The target was the enamine deaminase RidA from Phyllobacterium: MQRIVHNPDERIYPATPDYVHALEIHDPQRIVYLSGTMGLDTAGAAGRNLSEQLDLVWSNIRVILASAGMTVANIVRVTSYLRDAAFAPENQNARVTALQGNIVPTTAIVVQTLSADWLIELEIIAAA

The starting design was an 80-residue minibinder: SYTEEELKEIRERLEFAENQYEELKKAAEAKDMDEIIEAYASMGFFEKRLKSFPPKKLLASAYSQVRFLEQAMEVLRKKL

Co-folded model of the target and the binder:
């Protein structure tokens, strides 16, 4: 699998260092689409605050990826659904940390998640 | 109205955003690329990637990040 970054800096707003405008994937053998993943524990209870839910959601993502024989290095796109714009800096920090230097296209947007307890929901695409 | 615990969380979240904002804004206004890189590194960004940016582009990205942090701080301050 080849990964080609397209991050133009003319005639478009500049990306911040945490993402690129586009990532092109050539000849993937596998593509894994994760369902929207929440910061819930094994009993389905949401973490008590944003920090706990960010830890839980990335832990849950790593478990899902591992079941496919993948790691965070296989992630090719992240979409973040946030209940509050105030969560954006902590979400960015958690994502940058969790991706361990893997820089991918990303979207973050404010939404009403299906349960008010879900402060964040992530949608991940991975490839190998 | 927020509980005392919720207010504590809002204040901590505001402090997190303010610390990142102050460090990055100061470095960007000084046009000090090494300080911009250090500010981004404190946010968890990788120095190797940051050093590959042309200075003009790194400075532009720093102002975009400053605005991003400003918007979050405005939301948080309205909750207090």
């Amino acid at each position: 699998m080849q990964r080609i970054v397209h991050n133009p800096d003319e005639r478009i707003y500049p990306a911040t260092p945490d993402y690129v405008h586009a990532l092109e994937i050539h000849d993937p053998q596998r593509i894994v689409y994760l369902s929207g993943t929440m910061g819930l524990d094994t009993a389905g209870a949401a973490g008590r605050n944003l920090s706990e839910q960010l830890d839980l959601v990335w832990s849950n993502i790593r478990v899902i990826l591992a079941s496919a024989g993948m790691t965070v290095a296989n992630i090719v796109r992240v979409t973040s659904y946030l209940r509050d714009a105030a969560f954006a800096p902590e979400n960015q920090n958690a994502r940058v940390t969790a991706l361990q230097g893997n820089i991918v296209p990303t979207t973050a947007i404010v939404v009403q998640t299906l349960s008010a307890d879900w402060l964040i929901e992530l949608e991940i695409i991975a490839a190998a | 109205s927020y509980t005392e615990e919720e207010l504590k969380e809002i204040r901590e979240r505001l402090e997190f955003a303010e610390n990142q904002y102050e460090e990055l804004k100061k470095a960007a206004e000084a046009k000090d690329m090494d300080e911009i890189i250090e500010a981004y590194a404190s946010m968890g960004f990788f120095e190797k990637r940051l050093k590959s940016f042309p200075p003009k582009k790194l400075l532009a990205s720093a102002y975009s990040q400053v605005r991003f942090l400003e918007q979050a701080m405005e939301v948080l301050r309205k909750k207090l």

The site had two main parts. Target loop residues N7 to Y19 offered proline rings and backbone groups, while a largely helical stretch from D84 to V96 mixed nonpolar surfaces (A86, P89, V96) with polar side chains (D84, E90, Q92, N93). All structures and binding effects described here were computed, not measured. Each design was compared with the parent sequence, meaning the best found up to that point.

E9->Q + R49->E + L50->M + F53->L was predicted to be a setback. In the parent sequence, E9 had grazed target N49, R49 had hydrogen-bonded to the backbone of target P17 and Y19, and binder L50 and F53 had rested on that proline. Glutamate cannot donate such bonds, a possible cause, but the new complex could not be modelled reliably.

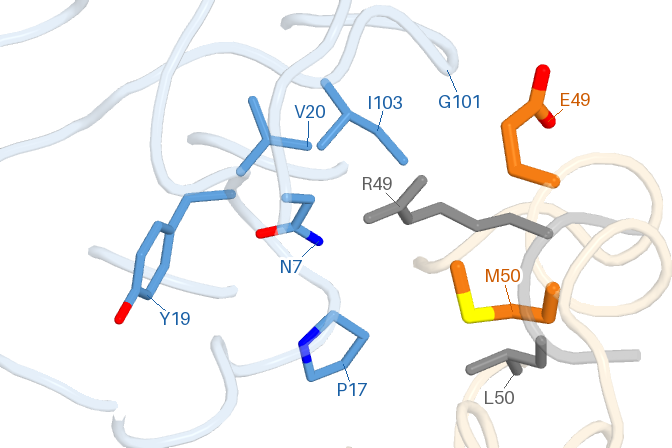
Binder R49->E + L50->M near target P17, Y19 and I103, with old side chains gray, new ones orange and target residues blue. Each close-up shows one of several predicted models, with close polar atoms joined by dashes; the text follows the consensus of the predictions, so the two can differ.

The modelled interface after F68->H + K79->N was plausibly less stable. Binder F68 had covered target A88, P89 and Q92, and K79 had formed a salt bridge with target D84. The variant's placement was uncertain, though a more polar ring and a missing charge could each have contributed.

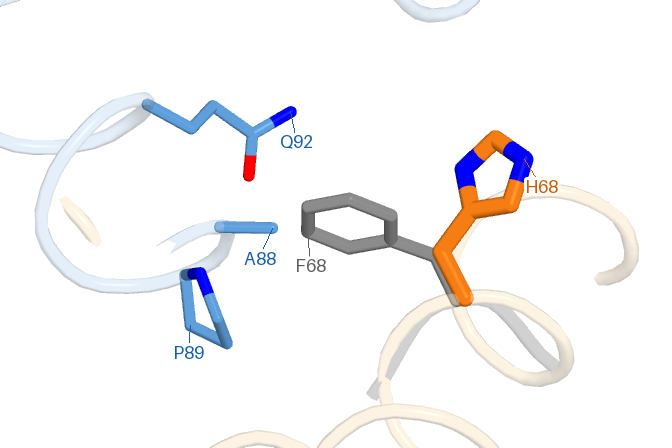
Binder F68->H beside target A88, P89 and Q92.

Variant Q65->Y + L76->H was predicted to be strongly affinity-lowering. It replaced an amide that hydrogen-bonded to target Q92 and a leucine that lay against target A86. Rigid rings may have suited these places poorly, but no dependable structure emerged to check this.

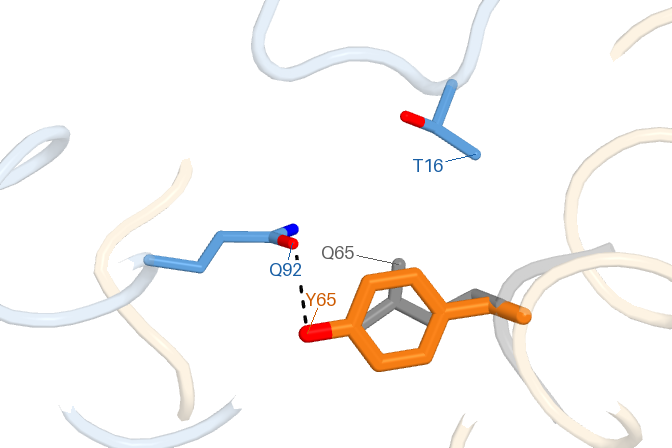
Binder Q65->Y with target T16 and Q92.

R13->H + F46->N was likely a wash, by computation. Binder H13 replaced a salt bridge to target E90 with a hydrogen bond, keeping contact with target L50 but leaving A86 and F87. Binder N46 only brushed target G101, where phenylalanine had packed against Q100 and G101. The starting design remained the parent sequence.

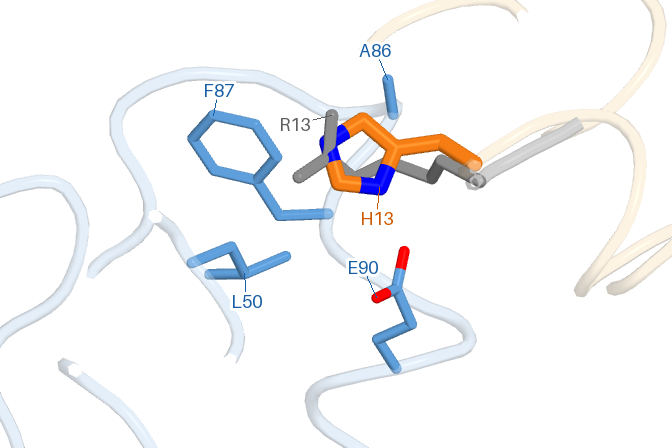
Binder R13->H among target L50, A86, F87 and E90.

After R13->H + Y40->F + F46->N, the interface was predicted to be more stable, and all three changes were carried forward. Only Y40->F distinguished this design from the previous one, so removing that hydroxyl made the difference in this background. Both rings, on binder helix 2, lay against target P17, whose nonpolar surface may have preferred phenylalanine. The gain came despite lost packing elsewhere, including binder F53 on target P17 and binder K57 on target D9.

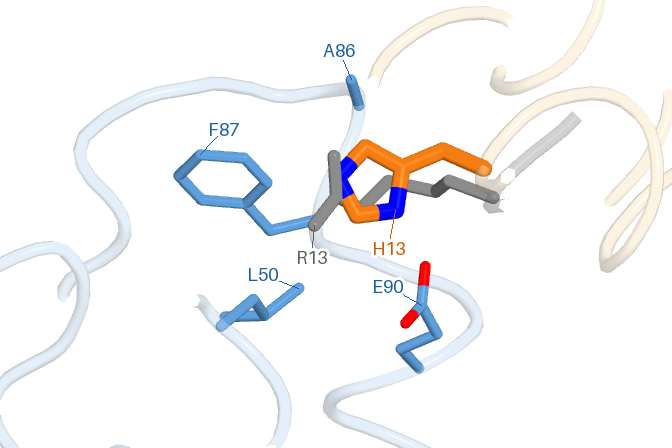
Binder R13->H, shown with target L50, A86, F87 and E90.

Variant F53->Y was computed to be affinity-enhancing and became the parent sequence. Either ring at this binder loop position only skimmed target P17, so local contacts did not explain the gain, although binder K57 regained its packing against target D9.

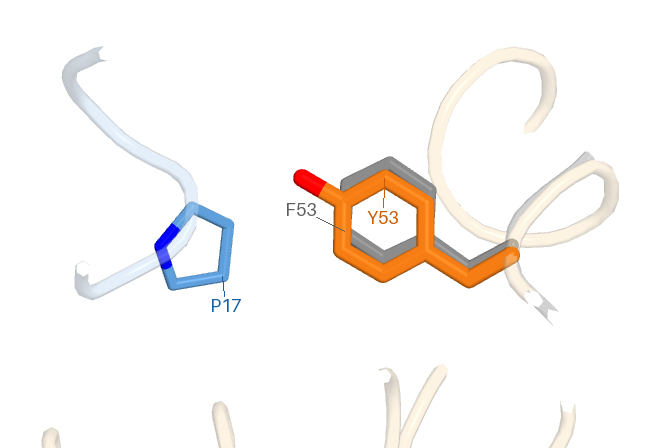
Binder F53->Y near target P17.

E9->W + G44->M + F68->Y was predicted to be a large setback. Binder E9 had lightly touched target N49, G44 had sat at the edge of target N93 and V96, and F68 had covered the patch around target P89. Every replacement added bulk, suggesting crowding, but the binder could not be placed with confidence.

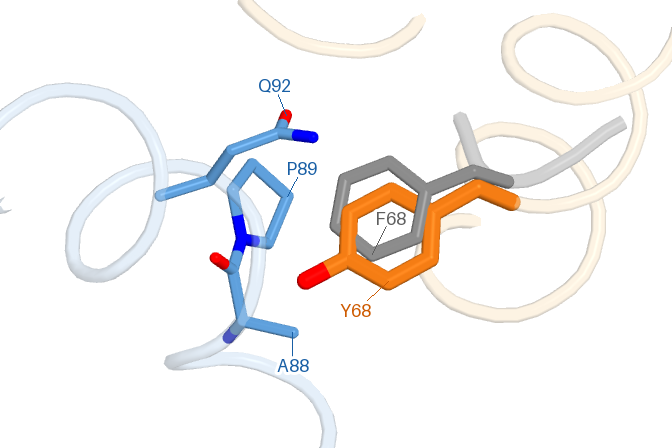
Binder F68->Y beside target A88, P89 and Q92.

The modelled interface after F16->M + F45->L + K79->L was plausibly much less stable. Binder F16 had spanned target P89, E90 and N93, whereas methionine scarcely reached N93. Binder L45 lost contact with target Q92, and L79 gave up the salt bridge to target D84. New contacts with the target loop apparently did not compensate, and binder E9 also came near the like-charged target E90.

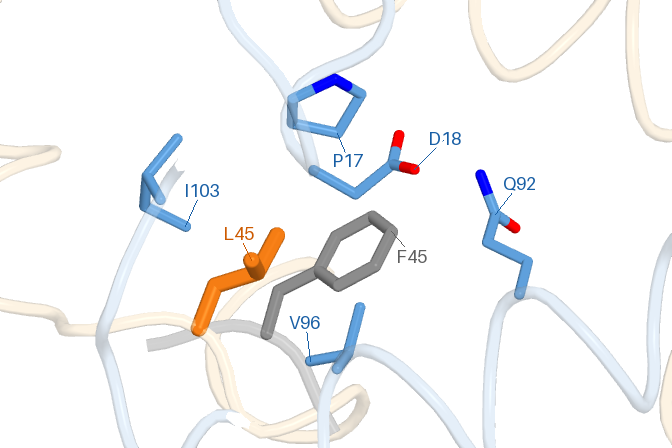
Binder F45->L with target P17, D18, Q92 and V96.

Variant H13->D + Y53->V + V75->E + L76->A was expected to lower affinity sharply. Binder D13 put a negative charge beside target E90, where histidine had made a hydrogen bond, so repulsion was a reasonable suspect. Binder V53 lost its slight contact with the target, while E75 and A76 still met target A85 and A86, respectively. Hydrogen bonds from binder M43 and R49 also disappeared.

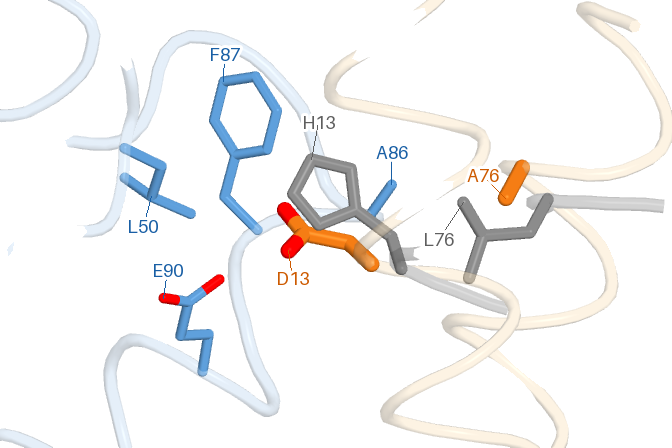
Binder H13->D + L76->A near target L50, A86, F87 and E90.

Q20->R + F45->L was likely an improvement, according to the prediction, and both changes were kept. Binder position 20 barely reached target N93 before or after, and L45 held target P17, D18 and V96 but lost Q92. Binder M43 traded its backbone hydrogen bond to target N93 for packing against Q92. These contacts offered no clear explanation.

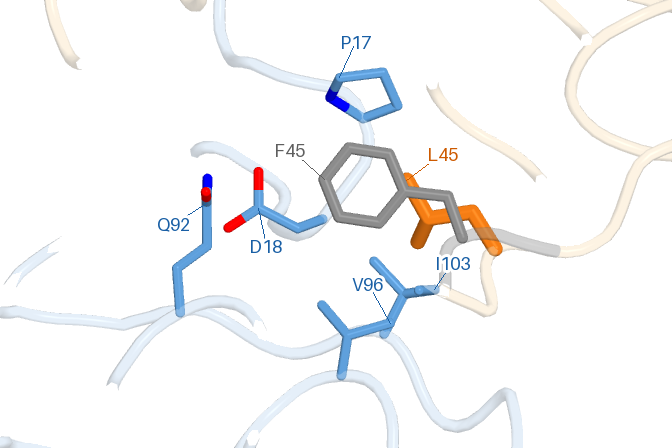
Binder F45->L among target P17, D18, Q92, V96 and I103.

After L45->F + R49->M + L50->A + K57->R, the computed interface was more stable, and this design became the parent sequence. Restored F45 recovered target Q92. Binder M49 gave up arginine's hydrogen bond to target P17 and packed against that residue, as did A50. On helix 4, R57 exchanged lysine's salt bridge with target D9 for hydrogen bonds to the backbone of D9 and I12, and also lay against P14. Arginine's branched tip is well suited to bridging backbone carbonyls. Elsewhere, binder N46 gained a backbone-to-backbone bond with target P17, and R20 bonded to target N93. A closer fit to the target loop probably helped, though no single change could be credited.

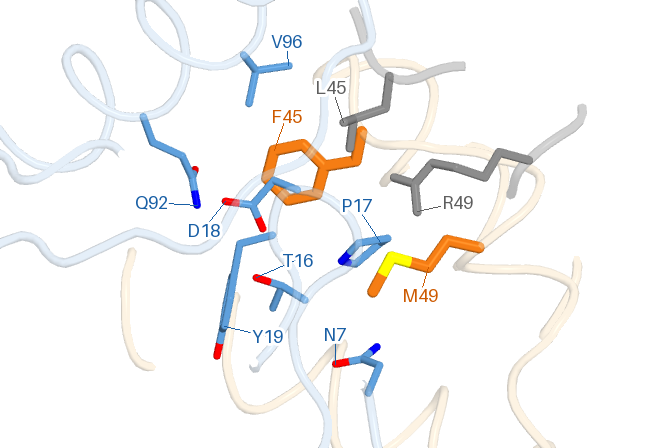
Binder L45->F + R49->M with target P17, D18, Y19, Q92 and V96.

Variant H13->F was predicted to be strongly affinity-lowering. Phenylalanine kept the packing against target L50 and E90 and added F87, but could not hydrogen-bond to E90. Since arginine and histidine had both served here, and aspartate had appeared in a much poorer design, the target carboxylate seemed to need a hydrogen-bond donor.

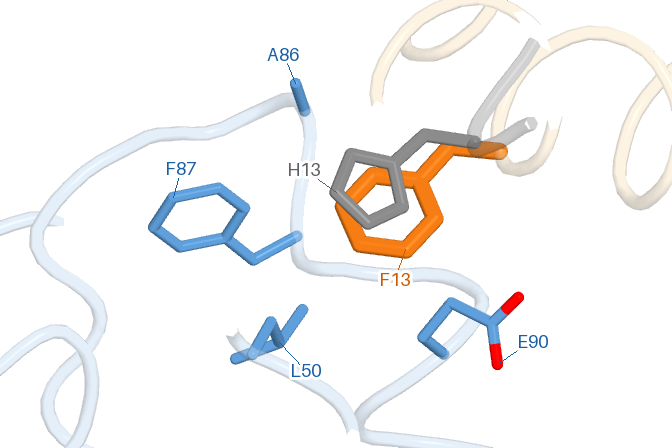
Binder H13->F among target L50, A86, F87 and E90.

K79->M was computed to be a setback. Methionine retained much of lysine's length without its charge, and the salt bridge to target D84 dwindled to glancing contact with D84 and A86. New hydrogen bonds to target N49 and N7, from binder E9 and Y53, apparently could not replace the charge pair.

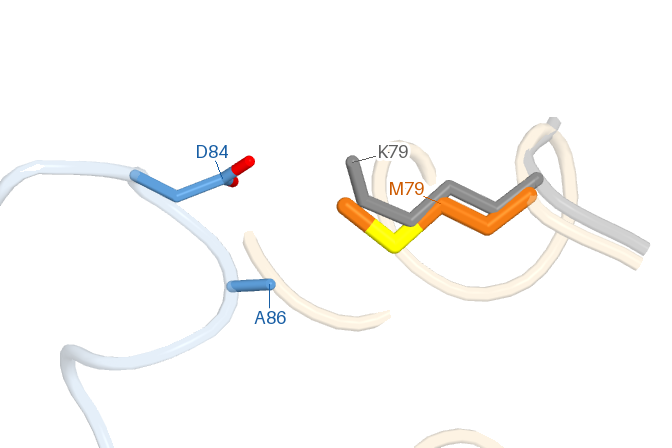
Binder K79->M beside target D84 and A86.

The modelled interface after S64->N was plausibly as stable as before, and the change was not kept. Serine had grazed target T16, whereas asparagine hydrogen-bonded to the backbone of target P14. The new bond may merely have repaid the cost of stripping water from the amide.

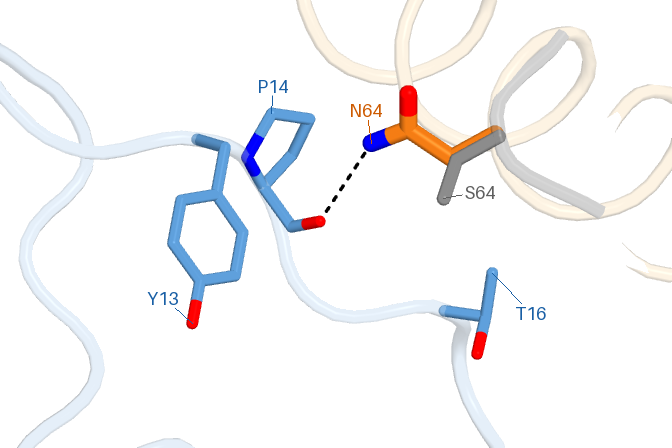
Binder S64->N near target Y13, P14 and T16.

Variant M43->L + N46->M + F68->Y + A72->V was expected to lower affinity greatly. Binder M46 lay against target D18 and V96, without the backbone bond to P17, and Y68 only skimmed the patch that phenylalanine had covered. Binder position 43 stayed peripheral, and V72 still met target P89. The losses at 46 and 68 were plausible causes, as was the broken bond from binder R20 to target N93.

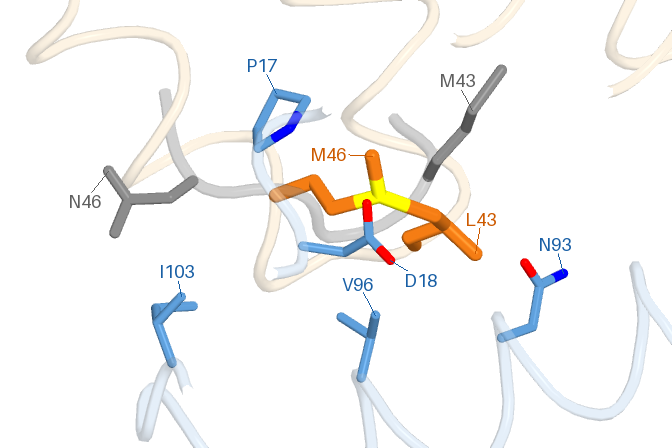
Binder N46->M + M43->L with target P17, D18, N93, V96 and I103.

R57->D + F68->Y was predicted to be a setback. Aspartate surrendered arginine's bonds to the target loop and brought a like charge near target D9. Binder Y68 hydrogen-bonded to the backbone of target A88 but left P89, and R20 again lost its bond to target N93. Either change could have been responsible.

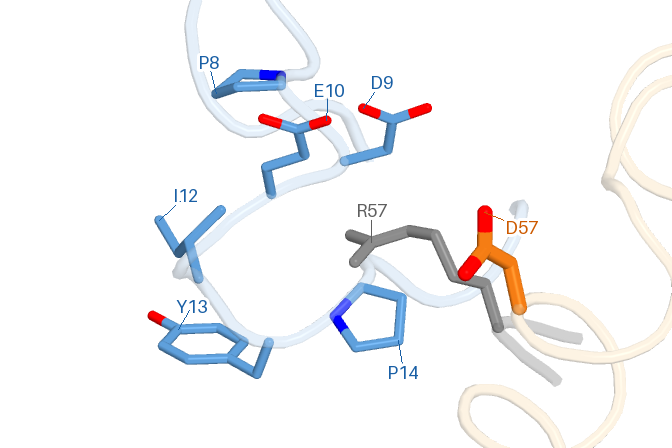
Binder R57->D beside target D9, I12 and P14.

After E23->P, the interface was predicted to be more stable, and the change was carried forward. Neither residue at this position in binder helix 1 made lasting contact with the target, so the contacts did not explain the result. Proline often bends a helix, and an indirect effect on the binder's shape was possible.

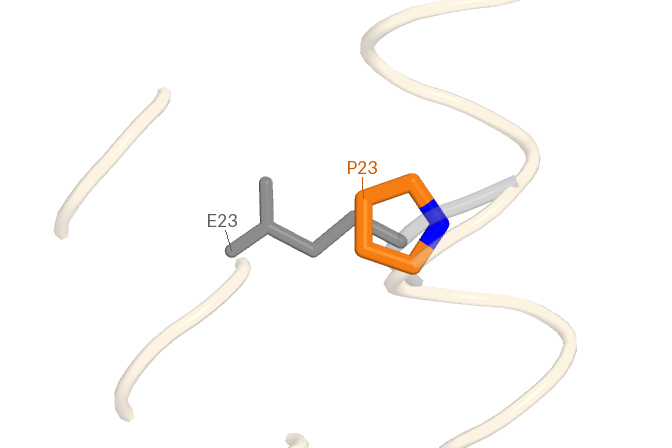
Binder E23->P, with no target residue close enough to be drawn.

Variant F45->Y was computed to be strongly affinity-lowering. Tyrosine kept the packing against target P17, D18, Q92 and V96 and even added a hydrogen bond to Q92, so the contacts alone did not account for the loss. Phenylalanine and leucine had each appeared in improved designs, suggesting that this position tolerated a polar group poorly.

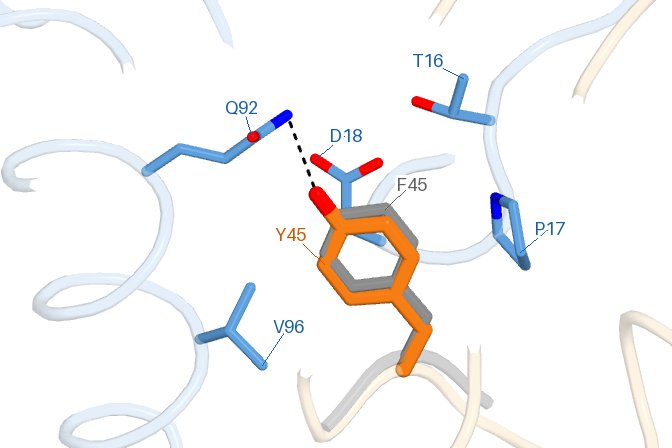
Binder F45->Y among target P17, D18, Q92 and V96.

The best design overall was the one produced by E23->P. It had a confidently modelled interface and was predicted to bind far better than the start, from which it differed by R13->H + Q20->R + E23->P + Y40->F + F46->N + R49->M + L50->A + F53->Y + K57->R.

Its sequence was: SYTEEELKEIREHLEFAENRYEPLKKAAEAKDMDEIIEAFASMGFNEKMAKSYPPKRLLASAYSQVRFLEQAMEVLRKKL

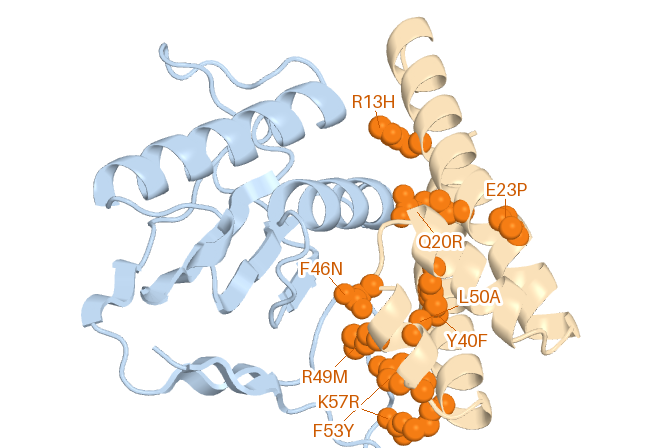
The final complex, with the target pale blue, the binder pale orange and side chains that differ from the start as orange spheres.

At the target loop, the predictions favored nonpolar packing on the prolines and hydrogen bonds to the backbone. Binder F40, F45, M49 and A50 surrounded target P17, with the backbone of N46 bonded to it. Binder Y53, R57, A60 and S61 covered target P14, while R57 bonded to the backbone of target D9 and I12, and Y53 and S61 to that of target A15.

Along the target's helical stretch, they favored a hydrogen-bond donor at binder position 13 for target E90 and a positive charge at 79 for target D84, with R20 and Q65 as polar partners for target N93 and Q92. Nonpolar binder F16, F68, L69 and A72 enclosed target P89, and V75 and L76 covered target A86.

Single changes argued against phenylalanine at binder position 13, tyrosine at 45 and loss of the charge at 79. Combined changes argued, less directly, against replacing binder F68 or placing acidic side chains opposite target D9 and E90.